Redesigning a nanobody against O-acetyl-ADP-ribose deacetylase

The target, a bacterial O-acetyl-ADP-ribose deacetylase: MGLQFIKGDITEIKADVIVNAANTELKHGGGVARAILLKGGKIIQEESDKIGWVDLGDFAITSAGNLKAKKIVHIPTIDYKNSKKISYSMLESVLIKVFSWCKENKMKSIALPLLGTGVVGLEKERAKEIIKKVARDFEDLDVMVVEK

The starting nanobody, numbered sequentially along its chain: QVQLVESGGGLVQAGGSLRLSCAASGRTPDIFAVGWFRQAPGKEREFVAAIRRIFDETYYADSVKGRFTISRDNAKNTVYLQMNSLKPEDTAVYYCAATTLGTGGRFLPELFDYWGQGTQVTVSS

Predicted complex (target, then binder):
Amino acid sequence: MGLQFIKGDITEIKADVIVNAANTELKHGGGVARAILLKGGKIIQEESDKIGWVDLGDFAITSAGNLKAKKIVHIPTIDYKNSKKISYSMLESVLIKVFSWCKENKMKSIALPLLGTGVVGLEKERAKEIIKKVARDFEDLDVMVVEK
Amino acid sequence: QVQLVESGGGLVQAGGSLRLSCAASGRTPDIFAVGWFRQAPGKEREFVAAIRRIFDETYYADSVKGRFTISRDNAKNTVYLQMNSLKPEDTAVYYCAATTLGTGGRFLPELFDYWGQGTQVTVSS
Repeated sequence: MGLQFIKGDITEIKADVIVNAANTELKHGGGVARAILLKGGKIIQEESDKIGWVDLGDFAITSAGNLKAKKIVHIPTIDYKNSKKISYSMLESVLIKVFSWCKENKMKSIALPLLGTGVVGLEKERAKEIIKKVARDFEDLDVMVVEK
Repeated sequence: QVQLVESGGGLVQAGGSLRLSCAASGRTPDIFAVGWFRQAPGKEREFVAAIRRIFDETYYADSVKGRFTISRDNAKNTVYLQMNSLKPEDTAVYYCAATTLGTGGRFLPELFDYWGQGTQVTVSS
């Protein structure tokens, strides 16, 4: 069990948890978020609308619809309303929270994109190092980092 | 499929204390948070307090801050609401509720899919 870097389509991955690169309003209109909504179905947006908002540095959880997962964890990387973006320190903090939630709820596997490396502009190699650093403390969790 | 059962309600004089319990039984889905809501006659359900399973982060409505404390005993699968310095305005039916949907501090009733039957709290003046 461990950490893998995979090229592929995150919406096709089988895992207990799939991570969405969300915005703070949970409006799934582009990128990974749009792909997750299209493949997973409208229930994901309907549940996101009940939640309504999630701050940078925190996360939201919905059902996974038609995805091959038990849950979707939505990690916002951009706050369009307040013109803010996730920082490296926020990324580390929220990953600790999410992986801790996985442990508490006996989730065995998680698939995530390279959060914050697109429009937000975090450097890929540094984002990977943060994921590796956090994953070291969660030996029973299979972590799949999915890149297109 | 999860059942939530409240206990600990009753009649108490203003200034007094009560401790409510919410026991979960049955199949336990991946619960993200447990909260307490209350409903006085003729009013909508309102948020009182919540505890997230992650780091046991707690949240309170402004009207109860400093007087009420929410806590969790994971081993007993039970959430408690300690209510101190009770006021007649606290009179209501108190409901335990649970959600599998994650939020960062907004606890609207619509977020919650599992509800207990409620327990009456009456604070006499």

All structures and binding effects here are computed rather than measured, so they may be mistaken.

1. What does G104Q+L111Q do to the binder's affinity? It is predicted to lower it sharply. In the reference, our best design so far, CDR3's Gly104 grazes the target's Asp58 and Leu111 packs against the target's Ile51. The mutant has no reliable pose. Glutamine may crowd the first site or be too polar for the second.

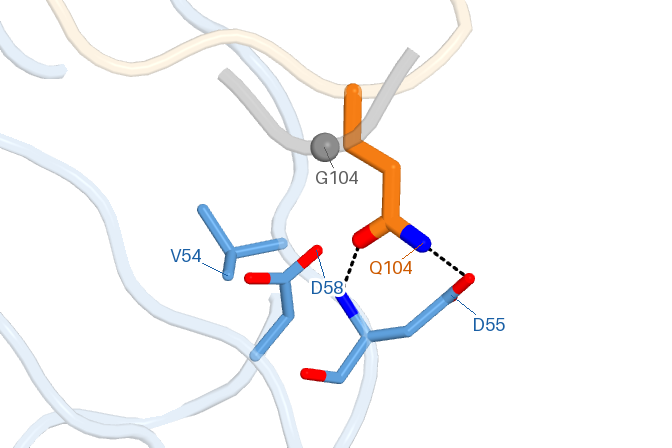
G104Q near the target's Val54, Asp55 and Asp58, with the old side chain gray, the new one orange and target residues blue. In every panel, a dashed line is a polar contact in that particular model; some don't hold up in repeat predictions, and the text doesn't count them.

2. Should T100I+G102T bind worse than the reference? Yes, much worse, by prediction. In CDR3, Thr100 brushes the target's Ile61 and Lys71, while Gly102 forms a backbone-to-backbone hydrogen bond with that Ile61. No convincing complex emerges, perhaps because a branched side chain at 102 obstructs the close approach this bond needs.

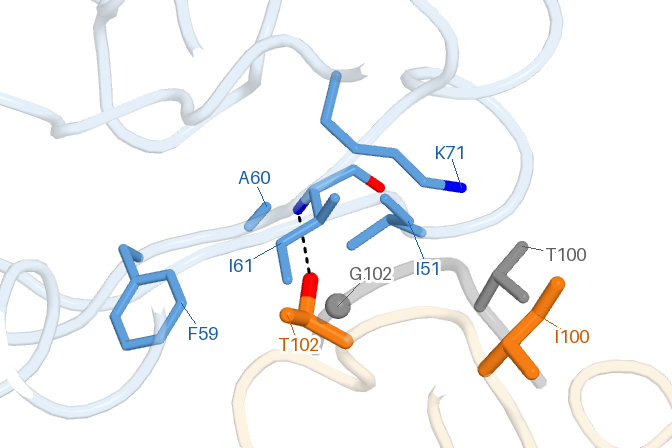
G102T and T100I beside the target's Phe59, Ile61 and Lys71.

3. Would D30E+G104T make the binder worse or better? Worse, it is predicted. The longer acid in CDR1 keeps contact with the target's Met107 but trades the target's Lys71 for Asn105. Thr104 gains a hydrogen bond to the target's Asp58, which apparently cannot offset leaving the lysine or losing glycine's flexibility.

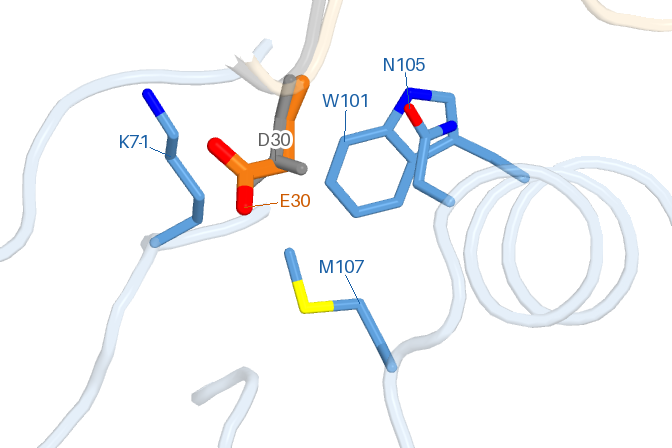
D30E with the target's Lys71, Asn105 and Met107.

4. Could T103V+L108R cost the binder some grip? No, the predicted grip stays about the same, and the reference stands. CDR3's residue 103 skims the target's Ile51 as either threonine or valine. Arg108 donates a hydrogen bond to the backbone of the target's Lys50, where leucine had no steady contact, but brings no evident gain.

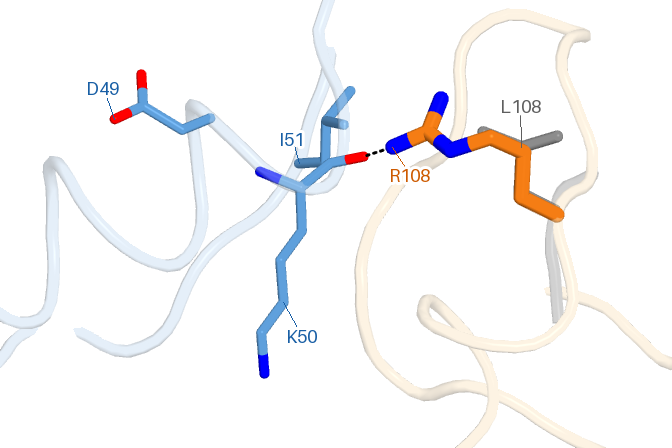
L108R next to the target's Asp49, Lys50 and Ile51.

5. How does R53G+I54L+E110D compare with the reference? It is expected to fall far short. In CDR2, Arg53 forms a salt bridge with the target's Glu104, and Ile54 packs on the target's Ser100 and Trp101. CDR3's Glu110 only grazes the target's Lys50. The mutant's placement is uncertain, and losing the salt bridge is one plausible cause.

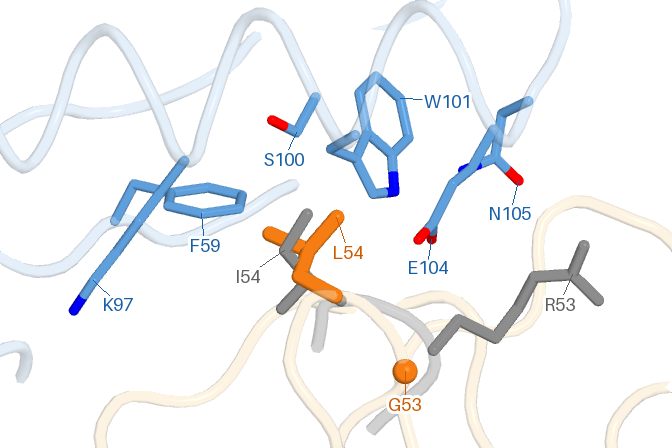
I54L and R53G facing the target's Ser100, Trp101 and Glu104.

6. Is R53N+L111R likely to hurt the interaction? Yes, badly, in the prediction, with no dependable pose. Asparagine cannot replace Arg53's charge pairing with the target's Glu104. Arg111 also puts a charge where leucine covered the target's greasy Ile51, so either substitution could be responsible.

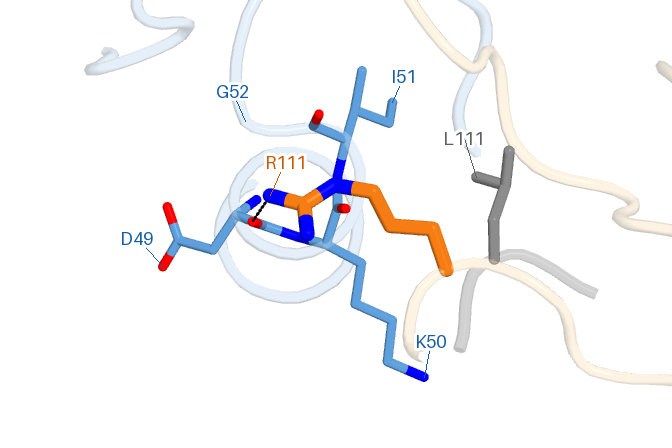
L111R alongside the target's Lys50 and Ile51.

7. What does E57Y+G104T do to affinity? Predicted affinity drops steeply, and the complex is unresolved. CDR2's Glu57 lightly touches the target's Lys97, and Gly104 lies by the target's Asp58. G104T did less harm in mutant 3, which hints that replacing the acid near that lysine adds to the damage.

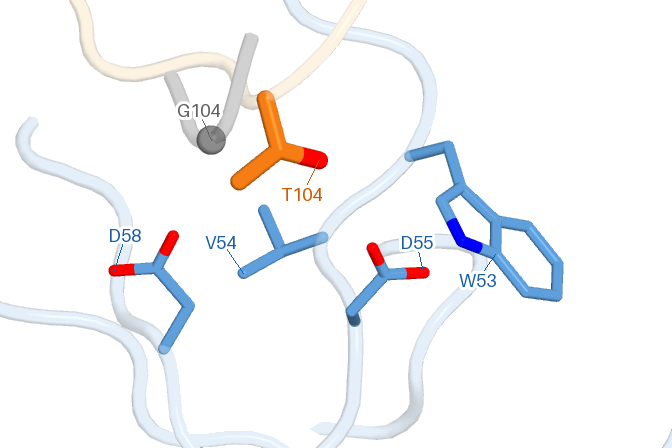
G104T by the target's Trp53, Asp55 and Asp58.

8. Should T103V+E110M bind worse than the reference? Yes, it is predicted to bind far worse, without a trustworthy pose. Since T103V, beside the target's Ile51, was tolerated in mutant 4, suspicion falls on E110M. Glu110 hardly touches the target's Lys50, but their opposite charges may still attract.

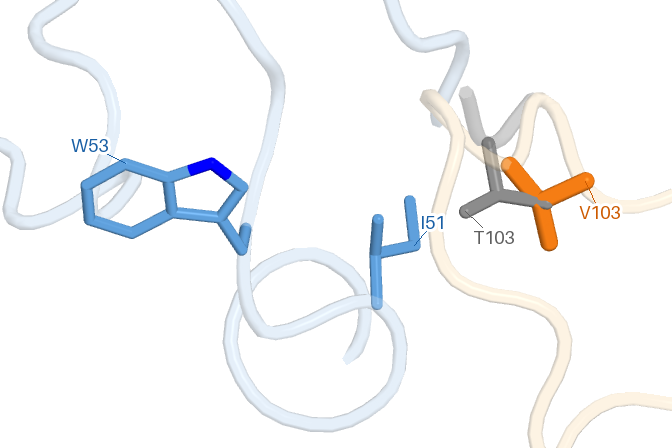
T103V with the target's Ile51 and Trp53.

9. Would F55S+D113Q bind worse or better? Much worse, as modelled, and it finds no settled position. CDR2's Phe55 rests against the target's Lys97, whose long hydrocarbon stem suits a ring more than a small serine. CDR3's Asp113 has no steady target contact, so any effect there is probably indirect.

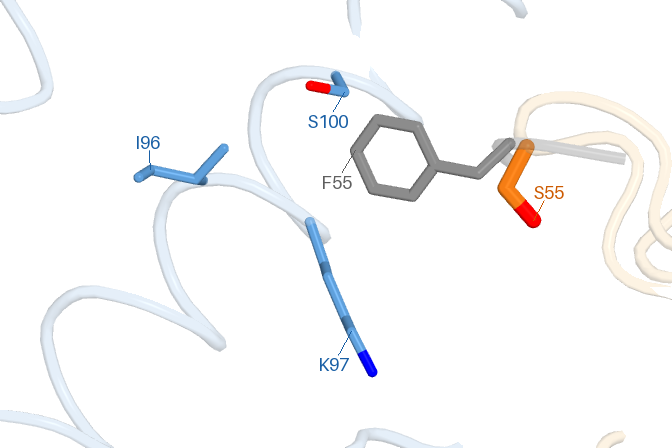
F55S, laid onto the reference's pose, with the target's Ile96, Lys97 and Ser100.

10. Could F32S+G104P+L111R loosen the grip? Yes, the predicted grip loosens greatly, leaving no credible complex. CDR1's Phe32 packs on the target's Phe59 and Ile61, a hydrophobic patch that serine could scarcely cover. Proline also stiffens the loop near the target's Asp58, and arginine again replaces the leucine on its Ile51, so the blame cannot be divided.

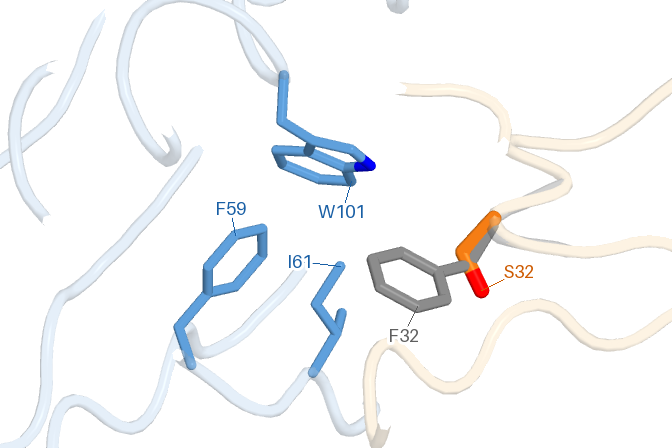
F32S, laid onto the reference's pose, with the target's Phe59, Ile61 and Trp101.

11. How does F55D+T100W measure up? It is predicted to underperform by a wide margin, with no clear pose. Aspartate could in principle pair with the target's Lys97, but gives up Phe55's packing there. Tryptophan may also be too bulky where Thr100 brushes the target's Ile61 and Lys71.

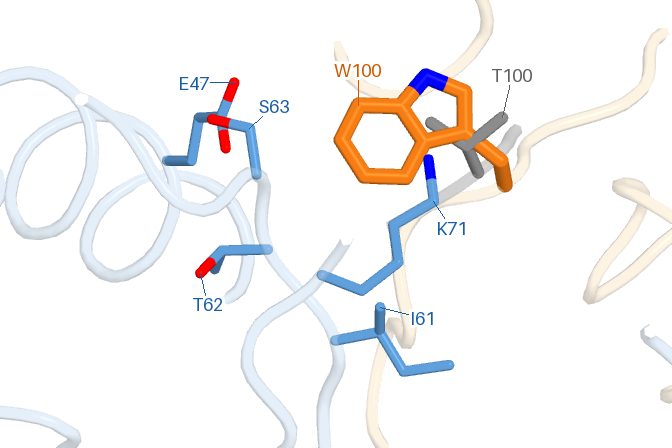
T100W among the target's Glu47, Ile61, Thr62 and Lys71.

12. Is R52K+R53K+E57D likely to hurt? Yes, the predicted interaction weakens and the pose becomes uncertain. CDR2's Arg52 and Arg53 form salt bridges with the target's Asp58 and Glu104, respectively, and Glu57 sits by its Lys97. Every charge is preserved, so reach and hydrogen-bonding geometry seem to matter too.

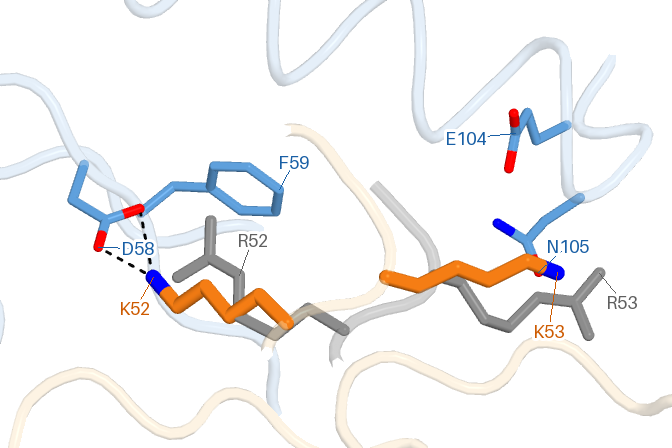
R52K and R53K opposite the target's Asp58 and Glu104.

13. What does R52N+T100I do to affinity? It lowers predicted affinity severely, and no pose is secure. Asparagine relieves Arg52's like-charge encounter with the target's Lys97 but forfeits the salt bridge to its Asp58, probably a poor trade. T100I, near the target's Ile61, also appeared in mutant 2 and may contribute.

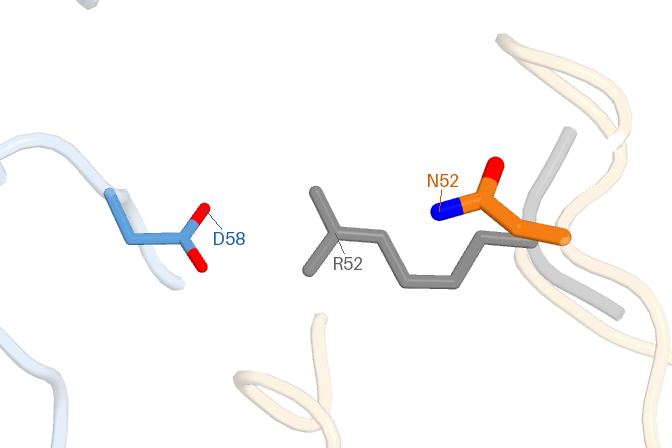
R52N and the target's Asp58.

14. Should I54V+L108K+L111V bind worse than the reference? No, it is predicted to bind better and becomes the new reference. Val54 keeps the target's Trp101 and adds its Phe59 and Lys97, while the binder's Phe55 takes over packing on the target's Ser100. Val111 covers the target's Lys50 as well as Ile51, and Lys108 skims the target's Asp49 through Gly52. The smaller hydrophobic side chains may let the loops settle closer, though no substitution is tested alone.

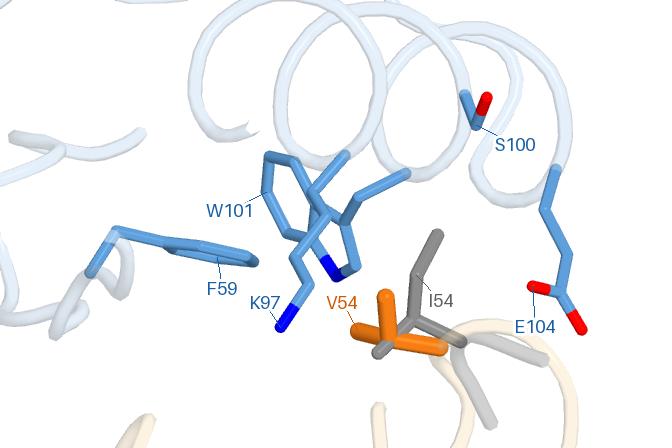
I54V amid the target's Phe59, Lys97, Ser100 and Trp101.

15. Would L101A+E110S make this binder worse or better? Far worse, by prediction, with no reliable placement. CDR3's Leu101 packs on the target's Glu47, Lys50 and Ile51, and alanine is probably too short to fill that space. Serine also removes Glu110's charge near the same lysine.

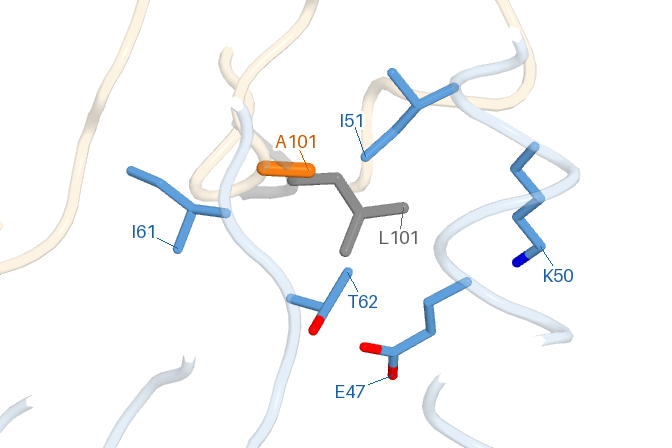
L101A against the target's Glu47, Lys50 and Ile51.

16. Could P29F+R106Y cost some grip? No, the predicted grip tightens, and both substitutions carry forward. CDR1's Phe29 reaches the target's Asn105, where proline had no steady partner. In CDR3, Tyr106 keeps arginine's packing on the target's Trp53 and adds packing and a hydrogen bond with its Asp55, a good match for a ring bearing a hydroxyl. Together these seem to outweigh Val54's lost contact with the target's Trp101.

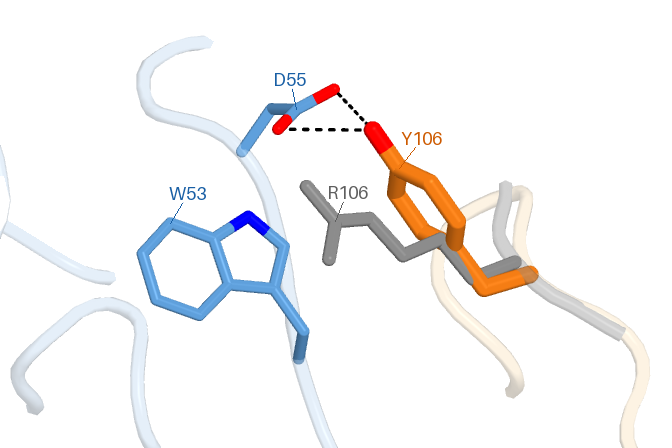
R106Y beside the target's Trp53 and Asp55.

17. How does F55H+K108N compare with the reference? It is expected to do much worse. Phe55's packing on the target's Lys97 and Ser100 fades to a light touch with the smaller, more polar histidine. Lys108 has been hydrogen-bonding to the backbone of the target's Asp49, whereas asparagine merely grazes its Lys50. Both losses may count.

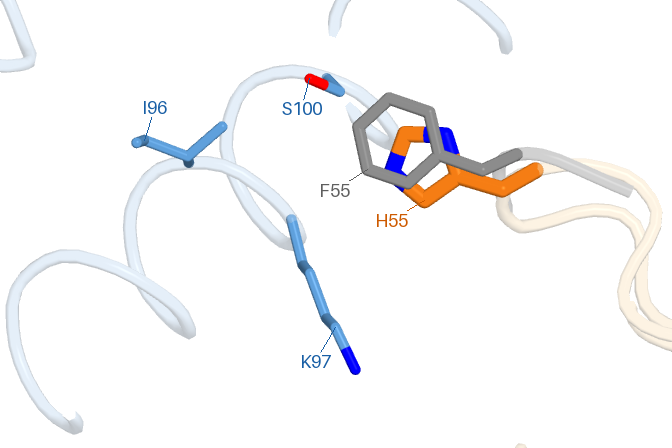
F55H near the target's Ile96, Lys97 and Ser100.

18. Is T103V+G105R likely to hurt the interaction? No, it is predicted to help, and both substitutions are kept. CDR3's Gly105 only brushed the target's Asp58, while Arg105 forms a salt bridge with the target's Asp55. Val103 skims the target's Ile51 and Phe59 just as threonine did, so the new bridge is the likelier source of the gain. Lys108 loses its hydrogen bond to the target's Asp49.

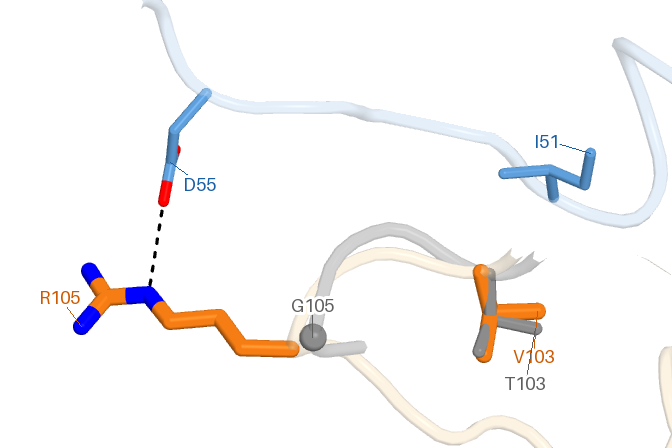
T103V and G105R with the target's Ile51 and Asp55.

The best design is mutant 18, carrying P29F+I54V+T103V+G105R+R106Y+L108K+L111V. It is predicted to bind far better than the start, with a confidently modelled interface.

Its sequence: QVQLVESGGGLVQAGGSLRLSCAASGRTFDIFAVGWFRQAPGKEREFVAAIRRVFDETYYADSVKGRFTISRDNAKNTVYLQMNSLKPEDTAVYYCAATTLGVGRYFKPEVFDYWGQGTQVTVSS

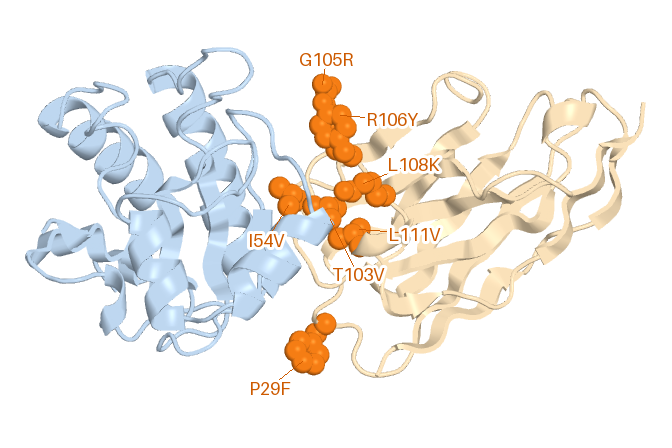
The final complex, with the target pale blue, the binder pale orange and side chains that differ from the start as orange spheres.

The predictions favor hydrophobic cover at three places on this target. The binder's Phe32 lies on the target's Phe59, Ile61 and Trp101. Its Val54 and Phe55 together cover the target's Phe59, Ile96, Lys97 and Ser100. Its Leu101 and Val111 meet the target's Lys50 and Ile51. Nearby, the binder's Tyr106 offers a ring to the target's Trp53, and its Gly102 bonds backbone to backbone with the target's Ile61.

They also favor long, complementary charges: binder arginines at 52 and 105 for the target's Asp58 and Asp55, and a glutamate at 57 for its Lys97. Binder changes to avoid include small or polar replacements at 32, 55 and 101, polar or charged ones at 111, and replacing Gly102, Gly104, Thr100, Arg52, Arg53, Glu57 or Glu110. Every mutant combines substitutions, so these preferences are inferred from patterns across them.